Client: My target is a ParB/Sulfiredoxin domain-containing protein from Penicillium: MQRTIFTDNEMQVARERRVKYLGTVKVNIAEIEFEPPLPQDLDLDNLERLRGIFRKQGCRRFEVNHFIPAIVSQDAFEAAVLRAQIRSHDLLNSGEQIPTLKFEKGQLKALHGRHRLQVGSELLAPVERWWTVDLYLNHIGKDLRQSLVEEYSNEKAPTDGEIYWRVRQYEAEQNENSRQRWGKRSRDLRKAREREYGASSKGLMG

My starting design is a 75-residue minibinder: MTNEERVERLEEAVELFEEMALDGTATEENLEDDRQRFAEATEEILAAGDKELIRRLFKLFERSYDAIDYIKAQR

In silico complex, binder last:
Amino acid sequence: MQRTIFTDNEMQVARERRVKYLGTVKVNIAEIEFEPPLPQDLDLDNLERLRGIFRKQGCRRFEVNHFIPAIVSQDAFEAAVLRAQIRSHDLLNSGEQIPTLKFEKGQLKALHGRHRLQVGSELLAPVERWWTVDLYLNHIGKDLRQSLVEEYSNEKAPTDGEIYWRVRQYEAEQNENSRQRWGKRSRDLRKAREREYGASSKGLMG
Amino acid sequence: MTNEERVERLEEAVELFEEMALDGTATEENLEDDRQRFAEATEEILAAGDKELIRRLFKLFERSYDAIDYIKAQR
Repeated sequence: MQRTIFTDNEMQVARERRVKYLGTVKVNIAEIEFEPPLPQDLDLDNLERLRGIFRKQGCRRFEVNHFIPAIVSQDAFEAAVLRAQIRSHDLLNSGEQIPTLKFEKGQLKALHGRHRLQVGSELLAPVERWWTVDLYLNHIGKDLRQSLVEEYSNEKAPTDGEIYWRVRQYEAEQNENSRQRWGKRSRDLRKAREREYGASSKGLMG
Repeated sequence: MTNEERVERLEEAVELFEEMALDGTATEENLEDDRQRFAEATEEILAAGDKELIRRLFKLFERSYDAIDYIKAQR
């Protein structure tokens, strides 16, 4: 039996992907931009093909293989989750509800899906003009960027089991991060109390 | 009241809330008040666009939820 050998580069890309993934959210199509903004012309034949498909089947925005990968800065992400009044780890809820985030012009740059968003903006009613976006923190490496574009371009659907384990792993990591932060914070609070009270107990036998 | 003052007051309130969490004395009303304070402060601070204040607000929001998670885990 032959085993697949992973290179150091493949392992590093996988680690970066995990670290840079921020969550999955709904975003108004008007807030999703591409880099470079132009000059790539839209393929008119592909647009007409997609129009036909979407008229028959809908936009299928909840199917994992139709999600749009996008990058965002830390500042933009922080502002968006604050505006929505949600925690960052609520962005990968076990599929019950995908939250909506709002972004300002220039903040959210999609890596793929230009034709789907164009057709979606044409066919969806104004109050329904959103798409499902997988967010990644910006400054991703060249290899990770290429990997993400290839994954989403091929529209490969992960199995239900793969989705389940990805969500559970992300939740576990966020919960552990929260416990570690609280552990440090609670120690700091106890030390502050000790400094306040410790200064008053001296010289009882002097 | 300035937005710097809003963040400072919020930080004081969050620290008191964290102490209640540590002592096991936080009530449901304390949790609701905590959430309401953030809802009230966020609109003004985001509208002003001061990146440093927004970063501080985000860190306080994170601290507050860490305490809430701890409180709920003890129940």

How does it sit?

Consultant: All structures and outcomes here are computed predictions, with no experimental measurement behind them. Binder helix 1 lies along the target's Trp182, Arg185, Leu189 and Arg193. Helices 2 and 3 surround target Leu82, and helix 3 continues past Arg87 to Arg181 and Trp182. Residues we mention up to position 70 are the binder's, and those from 75 onward are the target's. Each round modifies the best design so far, the parent sequence.

Client: What about p.Phe58Ala? Phe58 rests against target Glu78, Val81 and Leu82.

Consultant: That is predicted to impair binding greatly. Ala58 reaches only Leu82, and the binder's Arg55 loses its salt bridge to Glu78. A methyl group probably cannot cover the surface that the ring does.

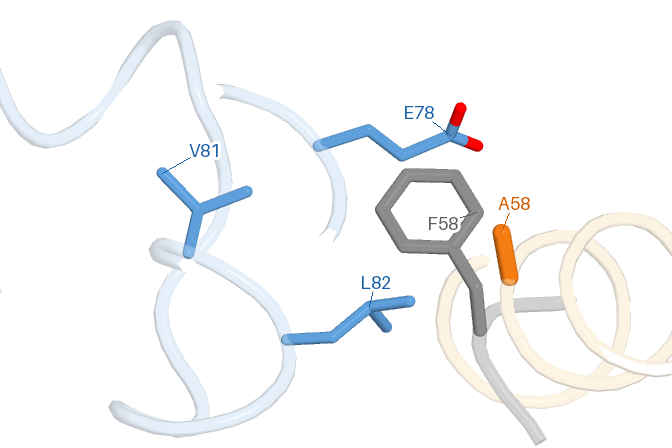
The p.Phe58Ala site, with the old side chain gray, the new one orange, and target Glu78, Val81 and Leu82 blue. The close-ups each come from a single predicted structure, whose polar contacts are dashed; a bond that most other predictions lack is treated as absent in the text.

Client: Glu18 touches target Trp182 and forms a salt bridge with Arg185. How does p.Glu18Ile fare?

Consultant: It is predicted to impair binding severely. No reliable placement of the binder emerges, so the new contacts are unknown. Losing the charge partner for Arg185 is a plausible cause.

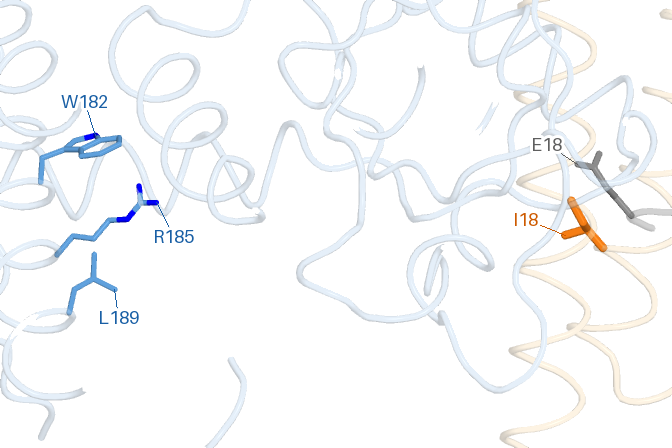
Replacement p.Glu18Ile beside target Trp182, Arg185 and Leu189.

Client: And p.Asp23Leu, where the aspartate pairs with target Arg193?

Consultant: This is predicted to impair binding sharply. Leu23 finds no lasting contact, the binder shifts, and Glu18 leaves Trp182 and Arg185. The original salt bridge may hold helix 1 in register.

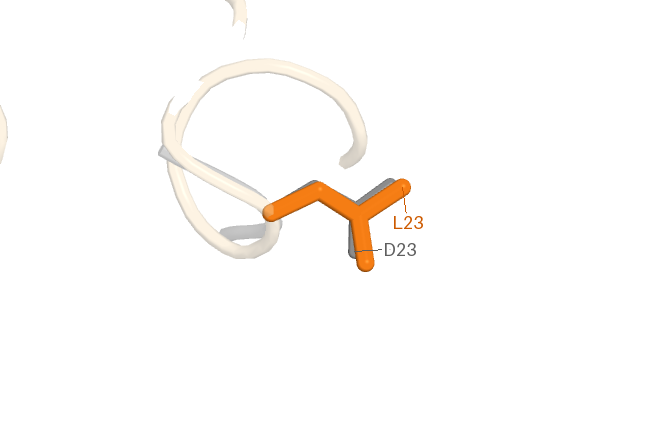
Replacement p.Asp23Leu, with the old binder laid onto the new pose and no target residue close enough to draw.

Client: Leu57, in helix 3, meets target Leu82. What does p.Leu57Lys do?

Consultant: Lysine is predicted to impair binding greatly. It still touches Leu82, but the binder's Leu46 no longer does, and Thr42 loses its hydrogen bond to target Gln85. A charge probably suits this nonpolar cluster poorly.

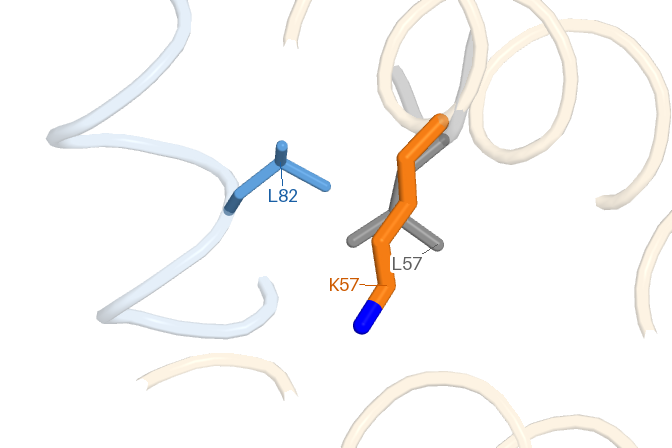
Replacement p.Leu57Lys next to target Leu82.

Client: Asp66 hydrogen-bonds to target Ser178 and pairs with Arg181. What happens with p.Asp66Glu?

Consultant: Predicted binding is about the same, so the parent sequence stays. Glu66 keeps the salt bridge and trades Ser178 for contact with Trp182. Retaining the charge may be enough.

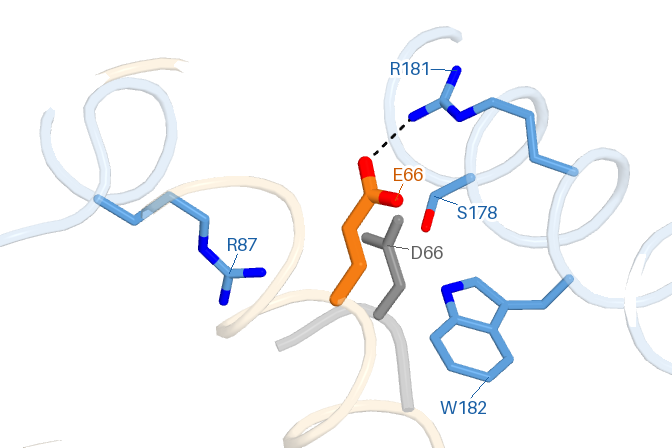
Replacement p.Asp66Glu among target Arg87, Ser178, Arg181 and Trp182.

Client: How about p.Arg55Asn? Arg55 lies against target Glu78 in a salt bridge.

Consultant: It is predicted to impair binding. Asn55 hydrogen-bonds to Glu78, but a short, neutral amide seems an incomplete substitute for a long, positive side chain.

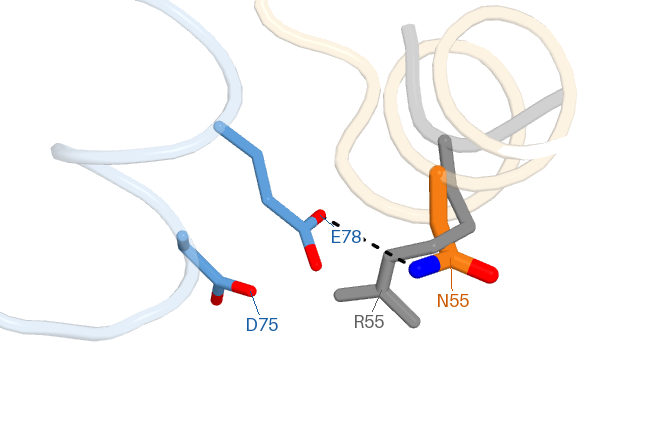
Replacement p.Arg55Asn near target Asp75 and Glu78.

Client: Returning to Leu57 and its contact with target Leu82, what of p.Leu57Val?

Consultant: Valine is predicted to improve binding and enters the parent sequence. It also touches Leu82, so the contacts do not explain the gain. Unlike lysine, it keeps the site nonpolar, and its smaller size may fit more comfortably.

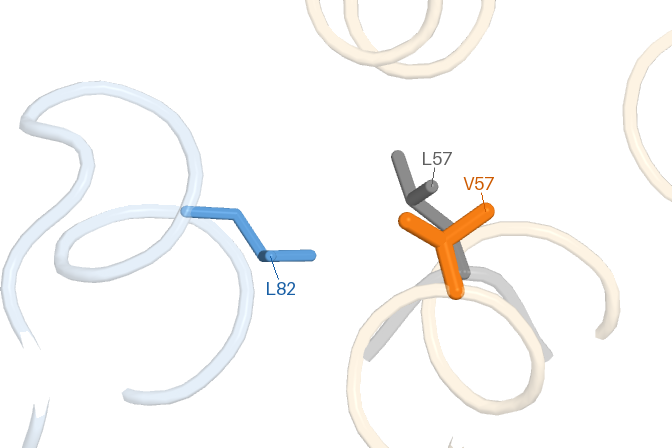
Replacement p.Leu57Val alongside target Leu82.

Client: Next is p.Glu19Leu/p.Thr42Ser. Glu19 only grazes target Leu189 and Arg193, while Thr42 touches Leu82 and hydrogen-bonds to Gln85.

Consultant: Together they are predicted to improve binding, and both carry forward. Leu19 settles against Leu189, with Glu15 and Glu18 gaining contact there too. Ser42 leaves Leu82 but keeps the Gln85 bond. Better nonpolar coverage of Leu189 could help, though neither replacement can be credited alone.

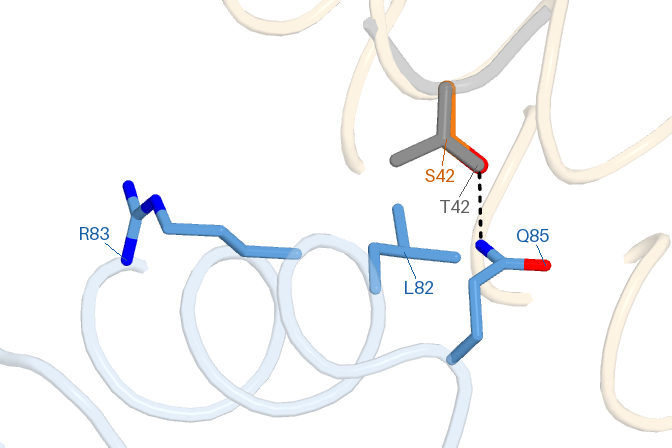
The p.Thr42Ser site with target Leu82, Arg83 and Gln85.

Client: Arg63 sits near another positive charge, target Arg185. What follows from p.Arg63Tyr?

Consultant: The replacement is predicted to impair binding severely, leaving no dependable model of the complex. Removing repulsion might seem helpful, and the contacts do not explain this result.

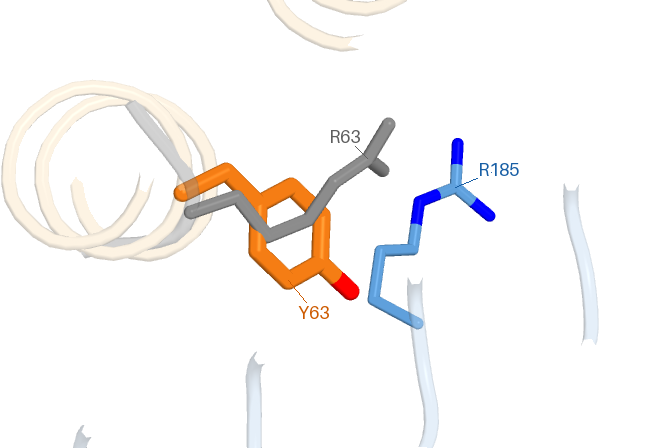
Replacement p.Arg63Tyr, laid onto the earlier design's pose, near target Arg185.

Client: In helix 2, Leu46 nestles against target Ala79, Leu82 and Arg83. What about p.Leu46Asn?

Consultant: In this parent sequence, it is predicted to impair binding greatly. Asn46 touches Ala79 and hydrogen-bonds to its backbone, but gives up Leu82 and Arg83. Here the new bond apparently fails to offset the lost packing.

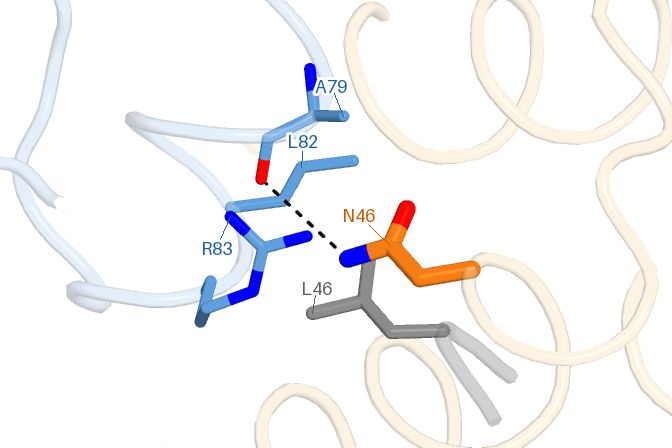
Replacement p.Leu46Asn facing target Ala79, Leu82 and Arg83.

Client: And p.Tyr65Asp? The tyrosine leans on target Arg87.

Consultant: That is predicted to impair binding strongly, and the binder's position becomes uncertain. Although aspartate could in principle pair with arginine, the ring's reach and broad surface may matter more.

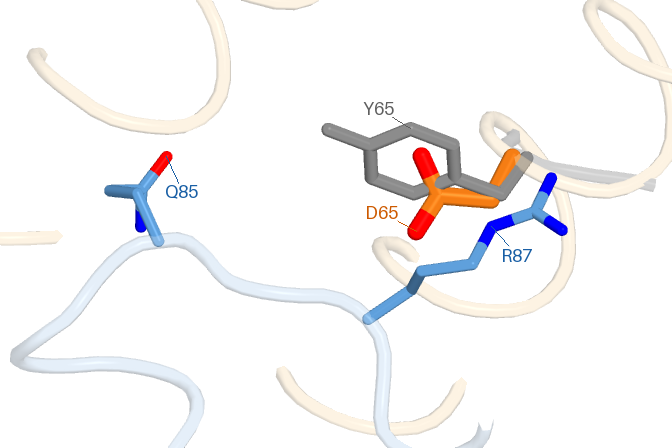
Replacement p.Tyr65Asp, laid onto the earlier design's pose, with target Gln85 and Arg87.

Client: Phe61 now contacts target Leu82, Gln85, Ile86 and Arg87. How does p.Phe61Asn do?

Consultant: It is predicted to improve binding and joins the parent sequence. Asn61 still touches Leu82 and hydrogen-bonds to the backbone of Ile86. The binder's Glu62 leaves Arg181 to bond with Ser88, and Tyr65 bonds to the backbone of Gln85. The smaller, polar residue probably lets helix 3 form a hydrogen-bond network along this target loop.

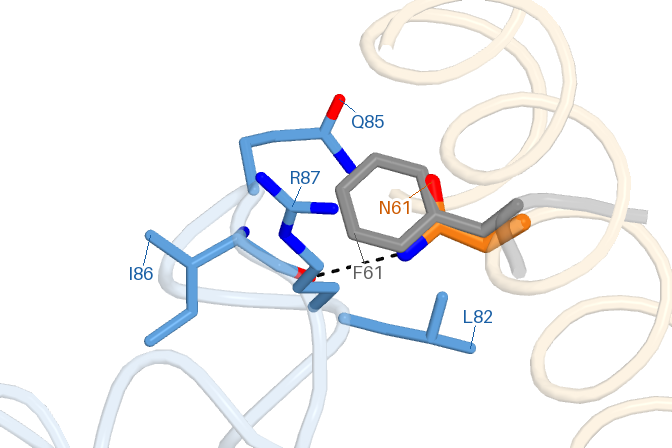
Replacement p.Phe61Asn beside target Leu82, Gln85, Ile86 and Arg87.

Client: What does p.Leu46Asn do in this parent sequence? Leu46 still meets target Ala79, Leu82 and Arg83.

Consultant: Predicted binding hardly changes, and leucine is retained. Asn46 makes the same Ala79 contacts as before, so these do not explain the different outcome. The parent sequences differ only at position 61, suggesting that the loop network lessens reliance on Leu46.

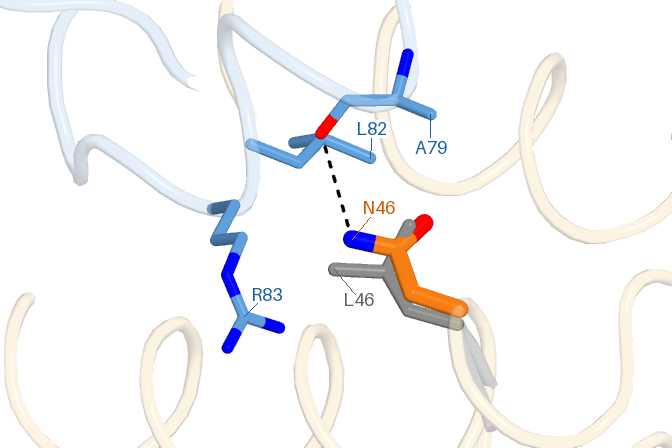
Replacement p.Leu46Asn in the Asn61 binder, with target Ala79, Leu82 and Arg83.

Client: Consider p.Glu18Leu/p.Asp66Leu. Glu18 engages target Trp182 and Arg185, and Asp66 engages Ser178 and Arg181.

Consultant: The pair is predicted to impair binding. Neither leucine holds a contact, and the binder's Glu15 and Leu19 come away from Leu189. Removing acids from an arginine-rich surface is the likely cost, though their shares cannot be separated.

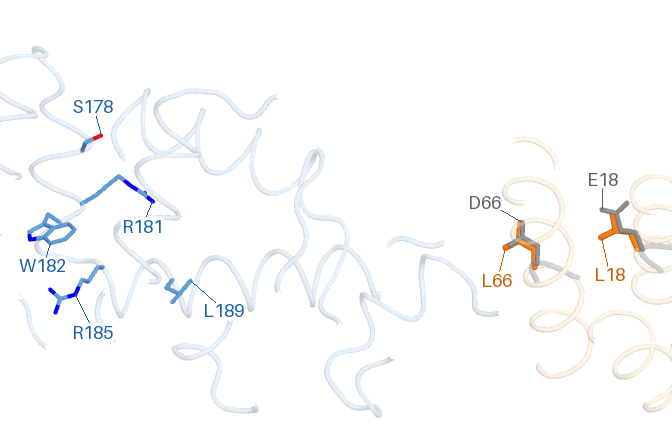
Replacements p.Glu18Leu/p.Asp66Leu with target Ser178, Arg181, Trp182, Arg185 and Leu189.

Client: And p.Glu18His/p.Phe58Tyr? Glu18 has those same partners, while Phe58 covers target Glu78, Val81, Leu82 and Ser88.

Consultant: This round is predicted to impair binding. His18 has no stable partner, Glu15 loses its salt bridge to Arg185, and Tyr58 keeps only Glu78 and Val81. Either replacement could be responsible, although every variant lacking Glu18 fares worse.

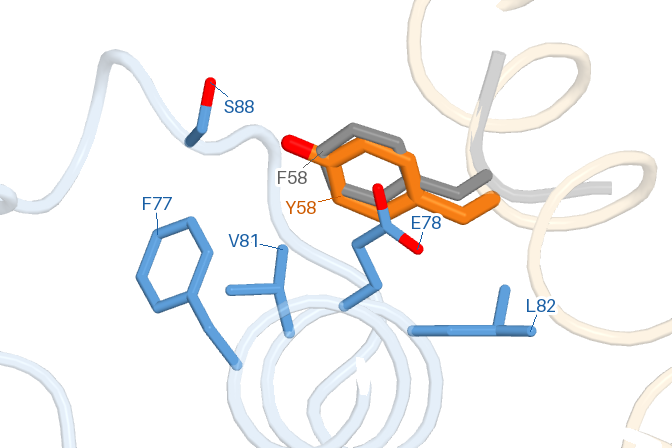
The p.Phe58Tyr site among target Phe77, Glu78, Val81, Leu82 and Ser88.

Client: Arg35, in helix 2, hydrogen-bonds to target Gln85. What about p.Arg35His?

Consultant: Histidine is predicted to impair binding. It makes no persistent contact, and the binder's Ala39 and Ser42 also lose their bonds to Gln85. Arginine's reach may help organize that network.

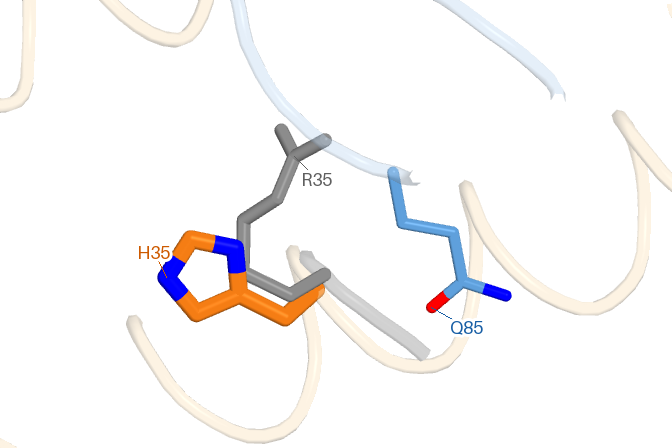
Replacement p.Arg35His near target Gln85.

Client: How does p.Leu22Val fare? Leu22 now rests on target Ser186 and Arg190.

Consultant: Binding is predicted to stay much the same, so Leu22 remains. Valine keeps both partners and also touches Trp182, suggesting that either nonpolar side chain fits.

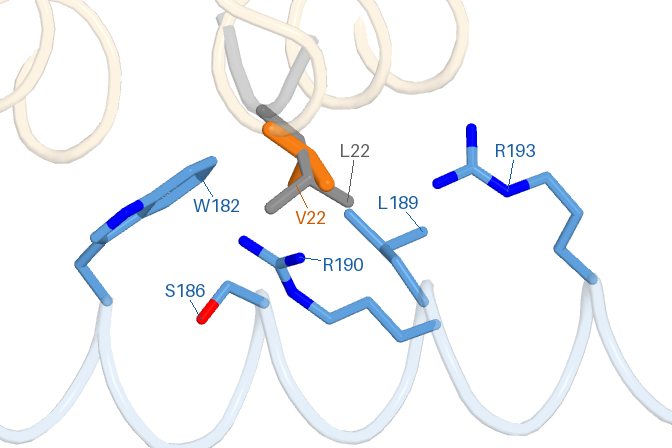
Replacement p.Leu22Val with target Trp182, Ser186, Leu189, Arg190 and Arg193.

Client: What of p.Ala21Leu, where alanine touches target Trp182?

Consultant: There is little change in predicted binding, and it is not carried forward. Leu21 has no consistent contact, while Glu62 gains packing against Ser88 and Arg63 against Arg185. Extra bulk here seems to offer nothing.

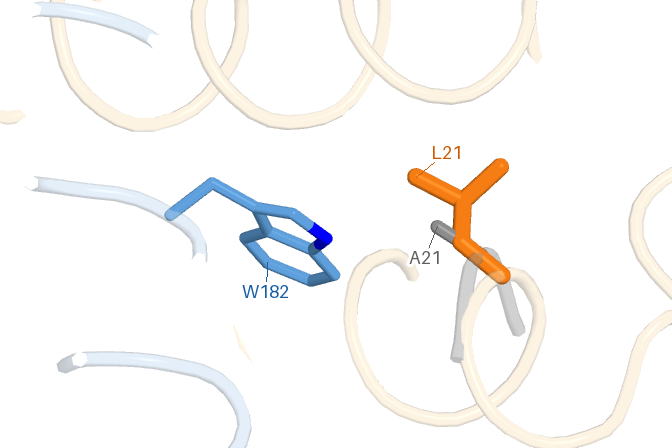
Replacement p.Ala21Leu beside target Trp182.

Client: Which design comes out best overall?

Consultant: The one carrying p.Glu19Leu/p.Thr42Ser/p.Leu57Val/p.Phe61Asn, a combination predicted to improve binding greatly over the start, with a confidently modelled interface. Its sequence is: MTNEERVERLEEAVELFELMALDGTATEENLEDDRQRFAEASEEILAAGDKELIRRVFKLNERSYDAIDYIKAQR

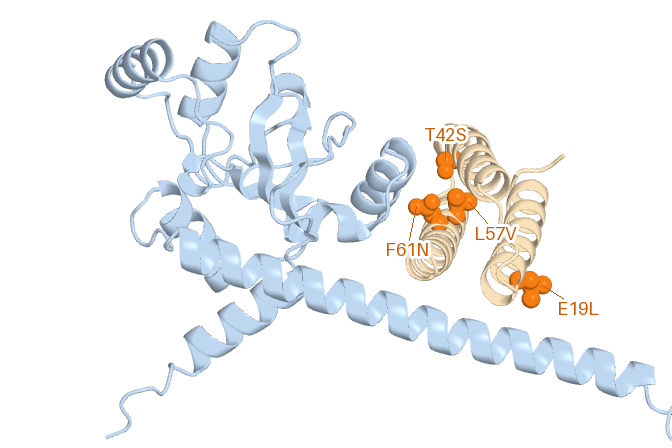
The whole final complex, with the target pale blue, the binder pale orange, and side chains that differ from the start as orange spheres.

Client: So what does this target want from a binder?

Consultant: Along the target's arginine-rich helix, the predictions favor acids: Glu18 for Arg185, Asp23 for Arg193, and aspartate or glutamate at 66 for Arg181. Nonpolar contact accompanies them, from leucine or valine at 22 and from Leu19, whose benefit is seen only together with Ser42.

Around target Leu82, they favor the ring of Phe58 and a compact, nonpolar Val57, with Arg55 pairing with nearby Glu78. Leucine is the safer choice at 46, where asparagine is tolerated only alongside Asn61. At the target's Gln85 to Ser88, they favor hydrogen bonds from Arg35, Ser42, Asn61, Glu62 and the aromatic Tyr65.

They argue against removing those acids, placing lysine at 57, or shortening the side chains at 35, 55, 58 and 65. They also favor keeping Arg63 over tyrosine, despite its positive neighbor on the target.